# Mutating a nanobody against a SmpA/OmlA domain protein

A tryptophan sat in the strands of this binding site, amid aromatic neighbours and a scattering of charged residues. It belonged to the target, a lipoprotein SmpA/OmlA domain-containing protein from Gammaproteobacteria. All structures here were generated by a model, and all binding effects were predicted from them, not measured.

Target sequence: MRLEQRITDLENRVTALERLLEETNAKDRWKDPILWRRIKREMSSDDIQKLLGKPARIEQQIFTSWYYHPSSKLHSYVWFDEGKVLGWEVPD

Starting binder, a 116-residue nanobody: QVQLQESGGGLVQAGGSLRLSCAASGNISSININGWYRQAPGKEREFVAGISYRSTNDADSVKGRFTISRDNAKNTVYLQMNSLKPEDTAVYYCAADVLPLNLSYWGQGTQVTVSS

In silico complex, binder last:
Amino acid sequence: MRLEQRITDLENRVTALERLLEETNAKDRWKDPILWRRIKREMSSDDIQKLLGKPARIEQQIFTSWYYHPSSKLHSYVWFDEGKVLGWEVPD
Amino acid sequence: QVQLQESGGGLVQAGGSLRLSCAASGNISSININGWYRQAPGKEREFVAGISYRSTNDADSVKGRFTISRDNAKNTVYLQMNSLKPEDTAVYYCAADVLPLNLSYWGQGTQVTVSS
Repeated sequence: MRLEQRITDLENRVTALERLLEETNAKDRWKDPILWRRIKREMSSDDIQKLLGKPARIEQQIFTSWYYHPSSKLHSYVWFDEGKVLGWEVPD
Repeated sequence: QVQLQESGGGLVQAGGSLRLSCAASGNISSININGWYRQAPGKEREFVAGISYRSTNDADSVKGRFTISRDNAKNTVYLQMNSLKPEDTAVYYCAADVLPLNLSYWGQGTQVTVSS
């Protein structure tokens, strides 16, 4: 009974730490220029999110563009039409 | 505050070539992405080619036949269309997305007709 509660508490803490690690790693994936070499036309936005993580900013214009760099418009973005990759600019 | 003007459309025989131009004027430094779309009668508009800061991408249906390029000195984006097919018959539209205001602009379109 006490042991069961302690095991459950530890399992919850491990799960929470695993999610934090995943979030931290996902925030930095876009900074690795090698990952951008895996991008192909017609990949889904879900594929890009798995590959590069969440963008810092999404703009919905004629193209939908995912910007990863907090301030630059010249690099580190992926642009889509109807949820399919059309093009991208790698990190500097 | 960006104006786009297409030119270079017309009638051409299958196997022929055309070069479309999209001249930009106004606040052109704000343009982030240029693209070409086309729409044939009774069909949905489709992406043809696009150009961002350093990269170009083409639709699979035109890959190897069409090339997008940009002349920054003339503020003009080109679509070189080679080995044209009757299926390429459409109105071709130039597009631009701008930052930071997140506005979008279309040209009025230019007709391309490919006869067999």

Numbering runs sequentially along each chain, not by an antibody scheme, making that tryptophan W79. Each variant was built on the best design so far, called the template.

## Y53R

Binder Y53, in CDR2, lay against target L74 and E89 and hydrogen-bonded to E89 through its backbone. Against the template, Y53R likely tied on binding and was not kept. Arginine retained that bond, bonded to the L74 backbone and formed a salt bridge with target D92, perhaps just repaying the lost aromatic packing.

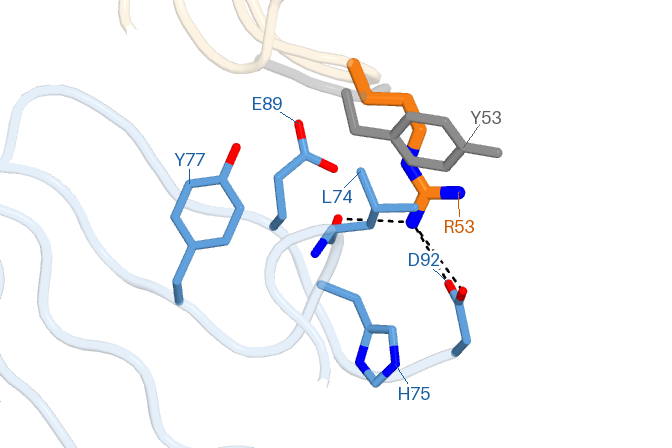
Y53R, with the old side chain gray, the new one orange, and target residues including L74, E89 and D92 blue. Each close-up shows one of several predicted models, with close polar atoms joined by dashes; a bond that most other predictions lack is treated as absent in the text.

## Y53W, D58N and S104A

Besides replacing Y53, this variant changed binder D58, whose backbone bonded to target R41, and S104, which touched target I62 and bonded to its backbone. The prediction was a large regression from the template. No reliable pose emerged, so contacts could not identify the cause.

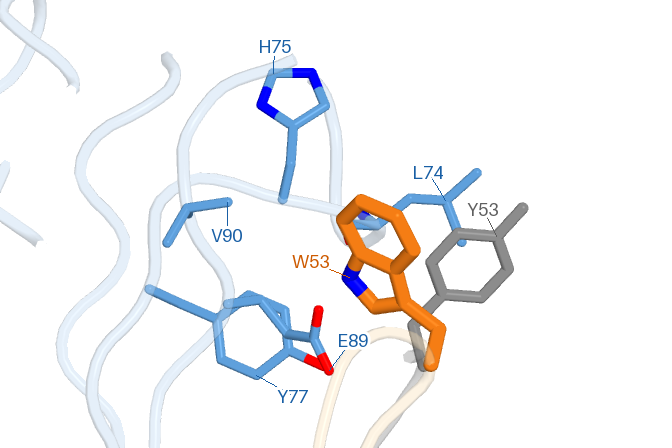
Y53W laid onto the template's pose, near target L74, Y77 and E89.

## N57S

Binder N57, in CDR2, rested against target R41, L86 and G87. N57S raised predicted affinity greatly and became the template. Serine hydrogen-bonded to R41 and the L86 backbone while packing against target W79 and L86. Its shorter side chain probably placed a polar group where asparagine could not.

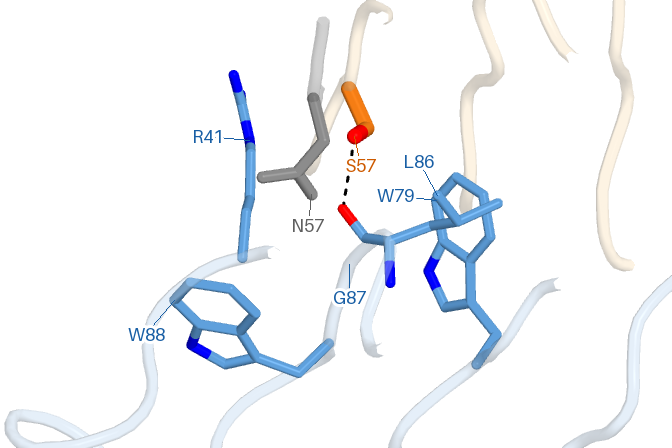
N57S among target R41, W79 and L86.

## N32I

In CDR1, binder N32 hydrogen-bonded to target Y67. Once N32I was introduced, the modelled interaction persisted about unaltered, and the template stayed. Isoleucine leaned on target K73 and Y77 instead, apparently trading a hydrogen bond for packing of similar worth.

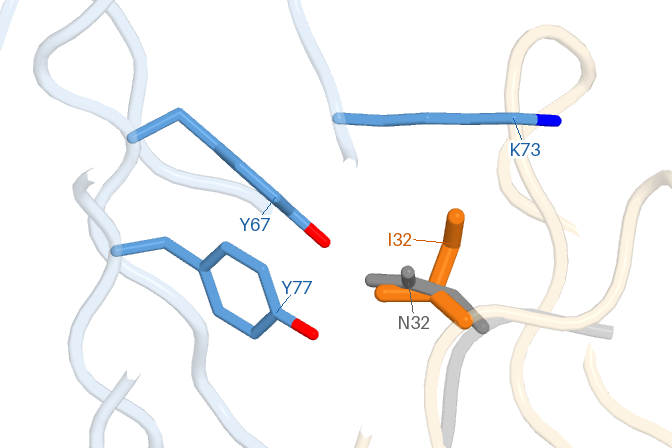
N32I beside target Y67, K73 and Y77.

## S29F, N102G and S104G

Binder S29 had no consistent target contact, while in CDR3, N102 bonded to target E59 and S104 to the target's I62 backbone. This variant likely won on binding, and all three mutations entered the template.

F29 found no steady partner and the glycines only grazed the target. Elsewhere, binder R54 gained a salt bridge with target D92, and binder Y53 a backbone bond to target Y77. A more flexible CDR3 may have let the binder settle better, but no mutation was isolated.

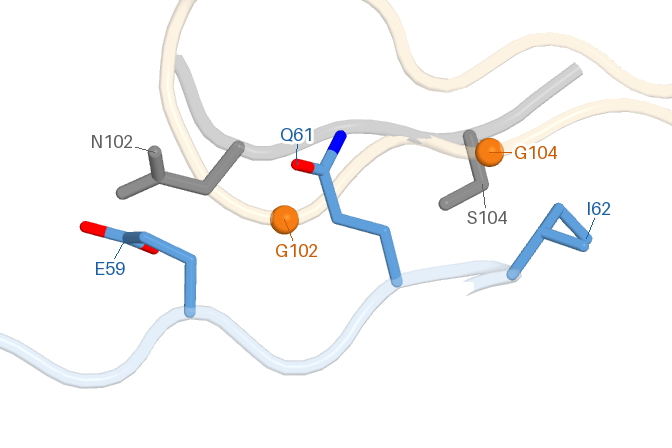
N102G and S104G near target E59, Q61 and I62.

## R54Q, D58S and L99Q

Binder R54 formed salt bridges with target E89 and D92, D58 bonded to target R41, and L99 lay against target K73. The prediction showed essentially no change from the template, which was retained. Q54 and S58 preserved their backbone bonds, and Q99 hydrogen-bonded to K73. The lost salt bridges were presumably dispensable or compensated.

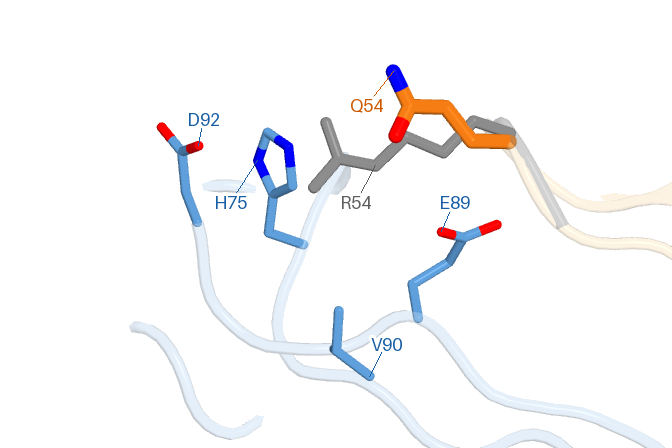
R54Q near target E89 and D92.

## L103R

Binder L103 held target Q61 through a backbone hydrogen bond. L103R left predicted affinity about unchanged and was set aside. Arginine made the same bond, which needs no particular side chain.

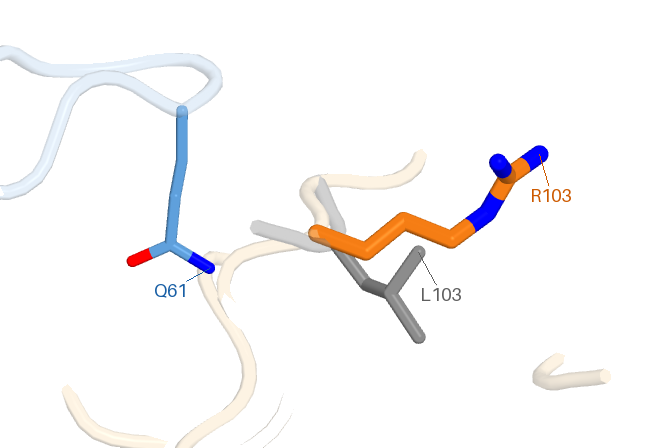
L103R beside target Q61.

## G102K

Binder G102 only brushed target E59 and Q61. With G102K in place, the computed interaction remained much the same, so glycine stayed. Lysine formed a salt bridge with E59 but also approached the positive target K73, and attraction and repulsion may have cancelled.

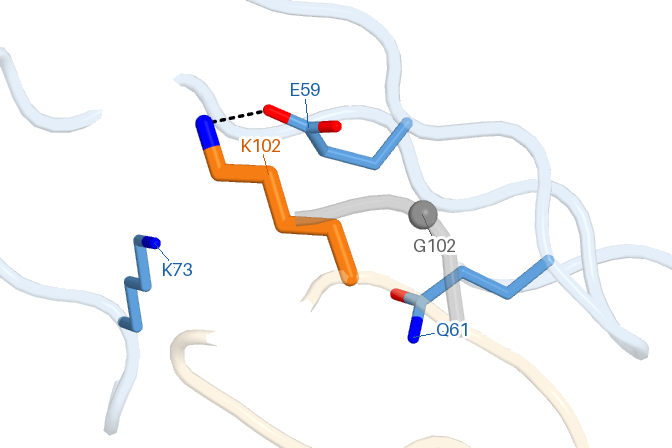
G102K with target E59, Q61 and K73.

## S52Y and Y105F

Binder S52 nestled against target Y77, W79 and E89, hydrogen-bonding to E89, while binder Y105 scarcely reached target I62. Against the template, the pair likely lost on binding. Y52 made new bonds to target Y67, K73 and Y77 but gave up E89, and binder N32 lost its bond to Y67. F105 remained peripheral, so bulk at position 52 was the likelier cause, though it was not tested alone.

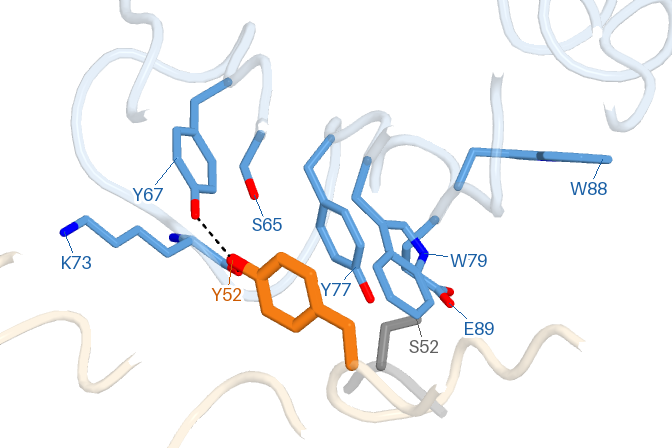
S52Y among target Y67, Y77, W79 and E89.

## L99I

Binder L99 packed against target K73. L99I registered no real change in predicted binding and was not adopted. Isoleucine touched the same lysine, whose long hydrocarbon stem can plausibly suit either isomer.

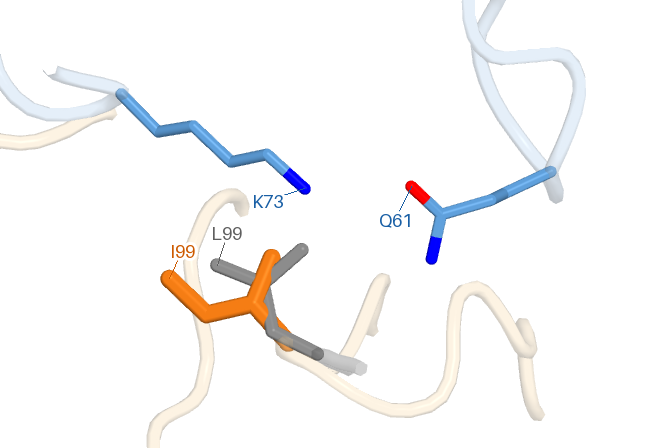
L99I near target Q61 and K73.

## D58N and G104N

The backbone of binder D58 bonded to target R41, and G104 made only glancing contact with target Q61 and I62. These mutations kept expected affinity about level, and the template stood. N58 nearly lost touch with R41 while N104 packed against I62, possibly an even exchange.

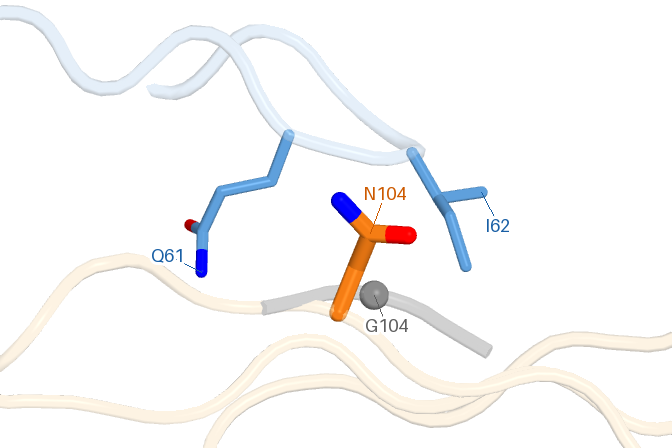
G104N beside target Q61 and I62.

## D97I and Y105M

Binder D97, in CDR3, lay along target Q61, I62 and F63 and hydrogen-bonded to the backbones of the latter two; Y105 only skimmed I62. Once both mutations were introduced, the predicted interaction weakened sharply. The binder could not be placed with confidence. Isoleucine's side chain cannot make aspartate's hydrogen bonds, a plausible cause, although Y105M may have contributed.

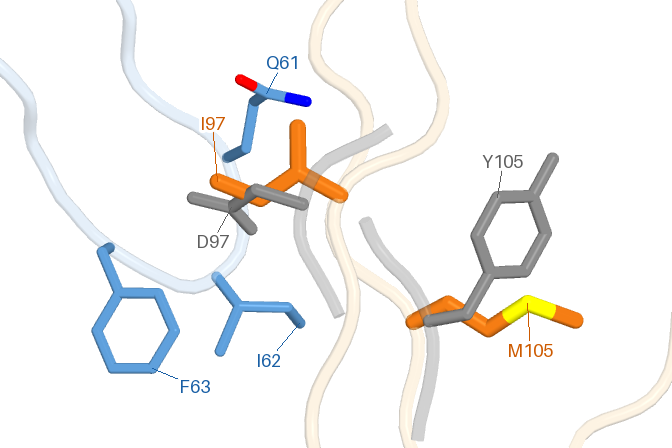
D97I and Y105M laid onto the template's pose, by target Q61, I62 and F63.

## A59E and D97L

Binder A59 hardly contacted target R41, while D97 gripped the target's I62 and F63 backbones. This variant likely lost heavily on binding. L97 kept only packing against target Q61. The binder's new E59 formed a salt bridge with R41 but sat near the negative target E42. Both the missing hydrogen bonds and that repulsion could have hurt.

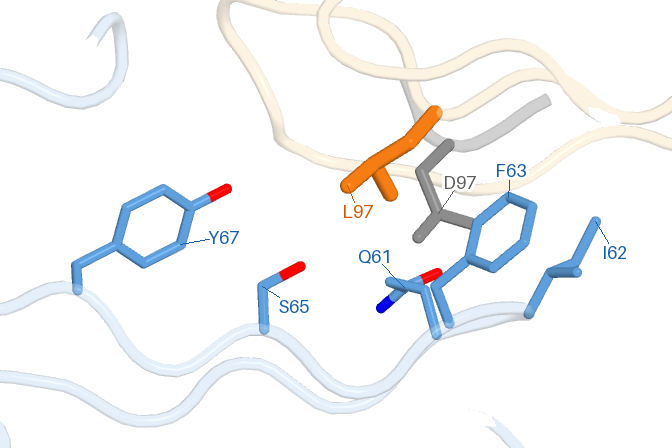
D97L near target Q61, I62 and F63.

## I33W

Binder I33, in CDR1, fitted against the rings of target F63 and W79. I33W was a severe predicted regression, and the model found no dependable pose. Tryptophan was probably too large for a space that suited isoleucine, despite the aromatic surroundings.

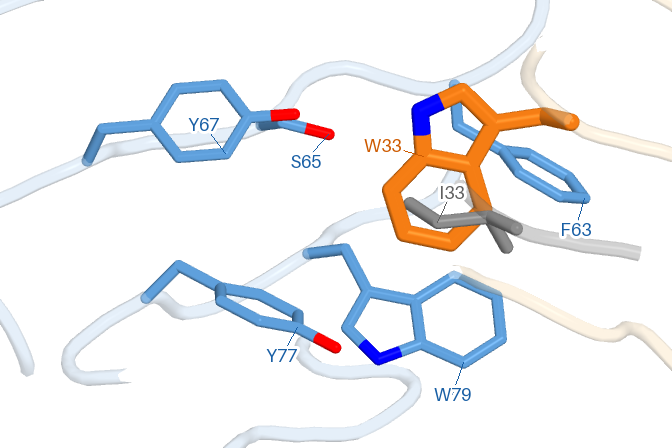
I33W among target F63, Y77 and W79.

## D97K and G102P

Binder D97 bonded to the target's loop backbone, and G102 lightly touched target E59 and Q61. Together the mutations lowered predicted affinity greatly. K97 bonded to target S65 and the E59 and F63 backbones, and P102 contacted E59 and Q61, but binder V98 and L103 lost their backbone bonds to Q61.

Either mutation could have distorted CDR3. Still, every variant lacking D97 fared far worse, suggesting that this target loop favored a short hydrogen-bond acceptor.

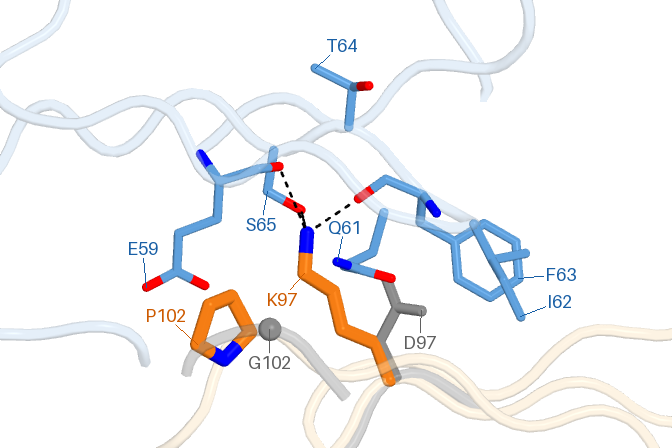
D97K and G102P with target E59, Q61, F63 and S65.

## R54G and L103R

Binder R54 paired with target E89 and D92, and the L103 backbone bonded to target Q61. With both mutations introduced, the modelled interaction strengthened, and the variant became the template.

G54 kept only its backbone bond to E89, and R103 had little contact with Q61. Gains appeared in CDR1, where F29 reached target L74 and N32 added bonds to target K73 and Y77. Since L103R alone had tied on the same template, R54G seemed responsible, alone or in combination. The R54Q variant had also shed the charge without benefit, so glycine's small size or backbone freedom was the likelier explanation.

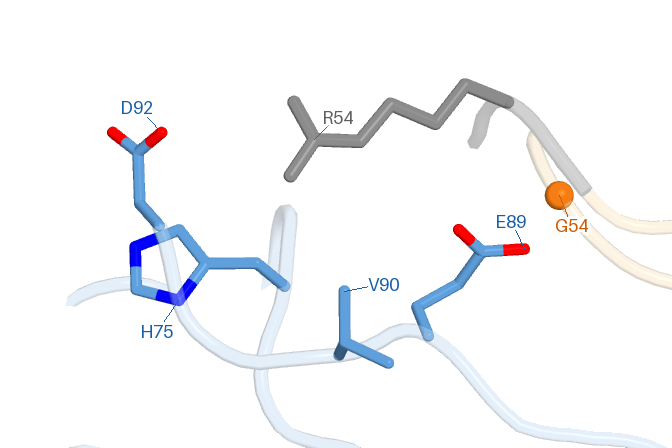
R54G near target E89 and D92.

## G50W and D58Q

Binder G50 just reached target W79, and D58 bonded through its backbone to target R41. Against the template, this pair likely lost by a wide margin. No trustworthy pose was obtained. Tryptophan may have collided with W79, though D58Q could not be excluded.

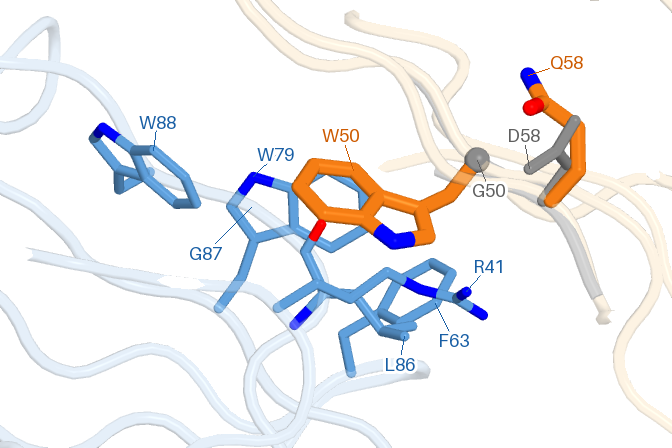
G50W and D58Q laid onto the template's pose, near target R41, F63 and W79.

## The resulting design

The best design carried S29F, R54G, N57S, N102G, L103R and S104G. It was predicted to bind far better than the starting nanobody, with a confidently modelled interface.

Final sequence: QVQLQESGGGLVQAGGSLRLSCAASGNIFSININGWYRQAPGKEREFVAGISYGSTSDADSVKGRFTISRDNAKNTVYLQMNSLKPEDTAVYYCAADVLPLGRGYWGQGTQVTVSS

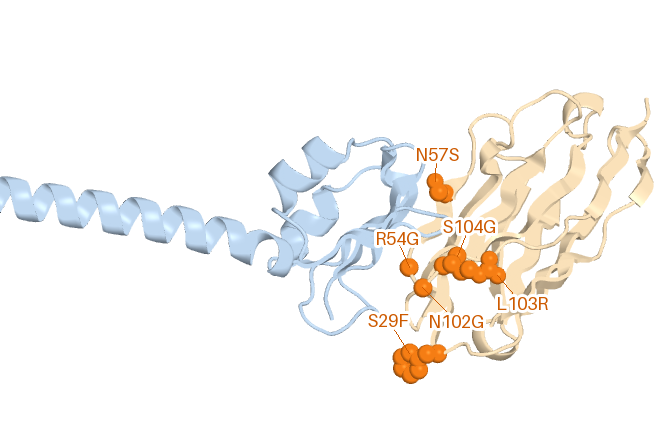
The final complex, with the target pale blue, the binder pale orange and the mutated side chains as orange spheres.

## What this target wants from a binder

The predictions favored hydrogen bonds involving backbone, in two main places. In CDR3, binder D97 held the target's I62 and F63 backbones, while V98 and G102 bonded to target Q61. In CDR2, small residues suited the target's strands: S52 and G54 at target E89, and especially S57 at target R41 and L86. Hydrophobic packing came from binder I33 against target F63 and W79, supported by framework Y37, F47 and W106 around target I62, F63 and L86.

Binder positions 32 and 99 tolerated the substitutions tried, and added salt bridges at 53 and 102 brought no predicted gain. The predictions argued against tryptophan at 33 and, on evidence from combined mutations only, against replacing D97 or putting large aromatics at 50 and 52.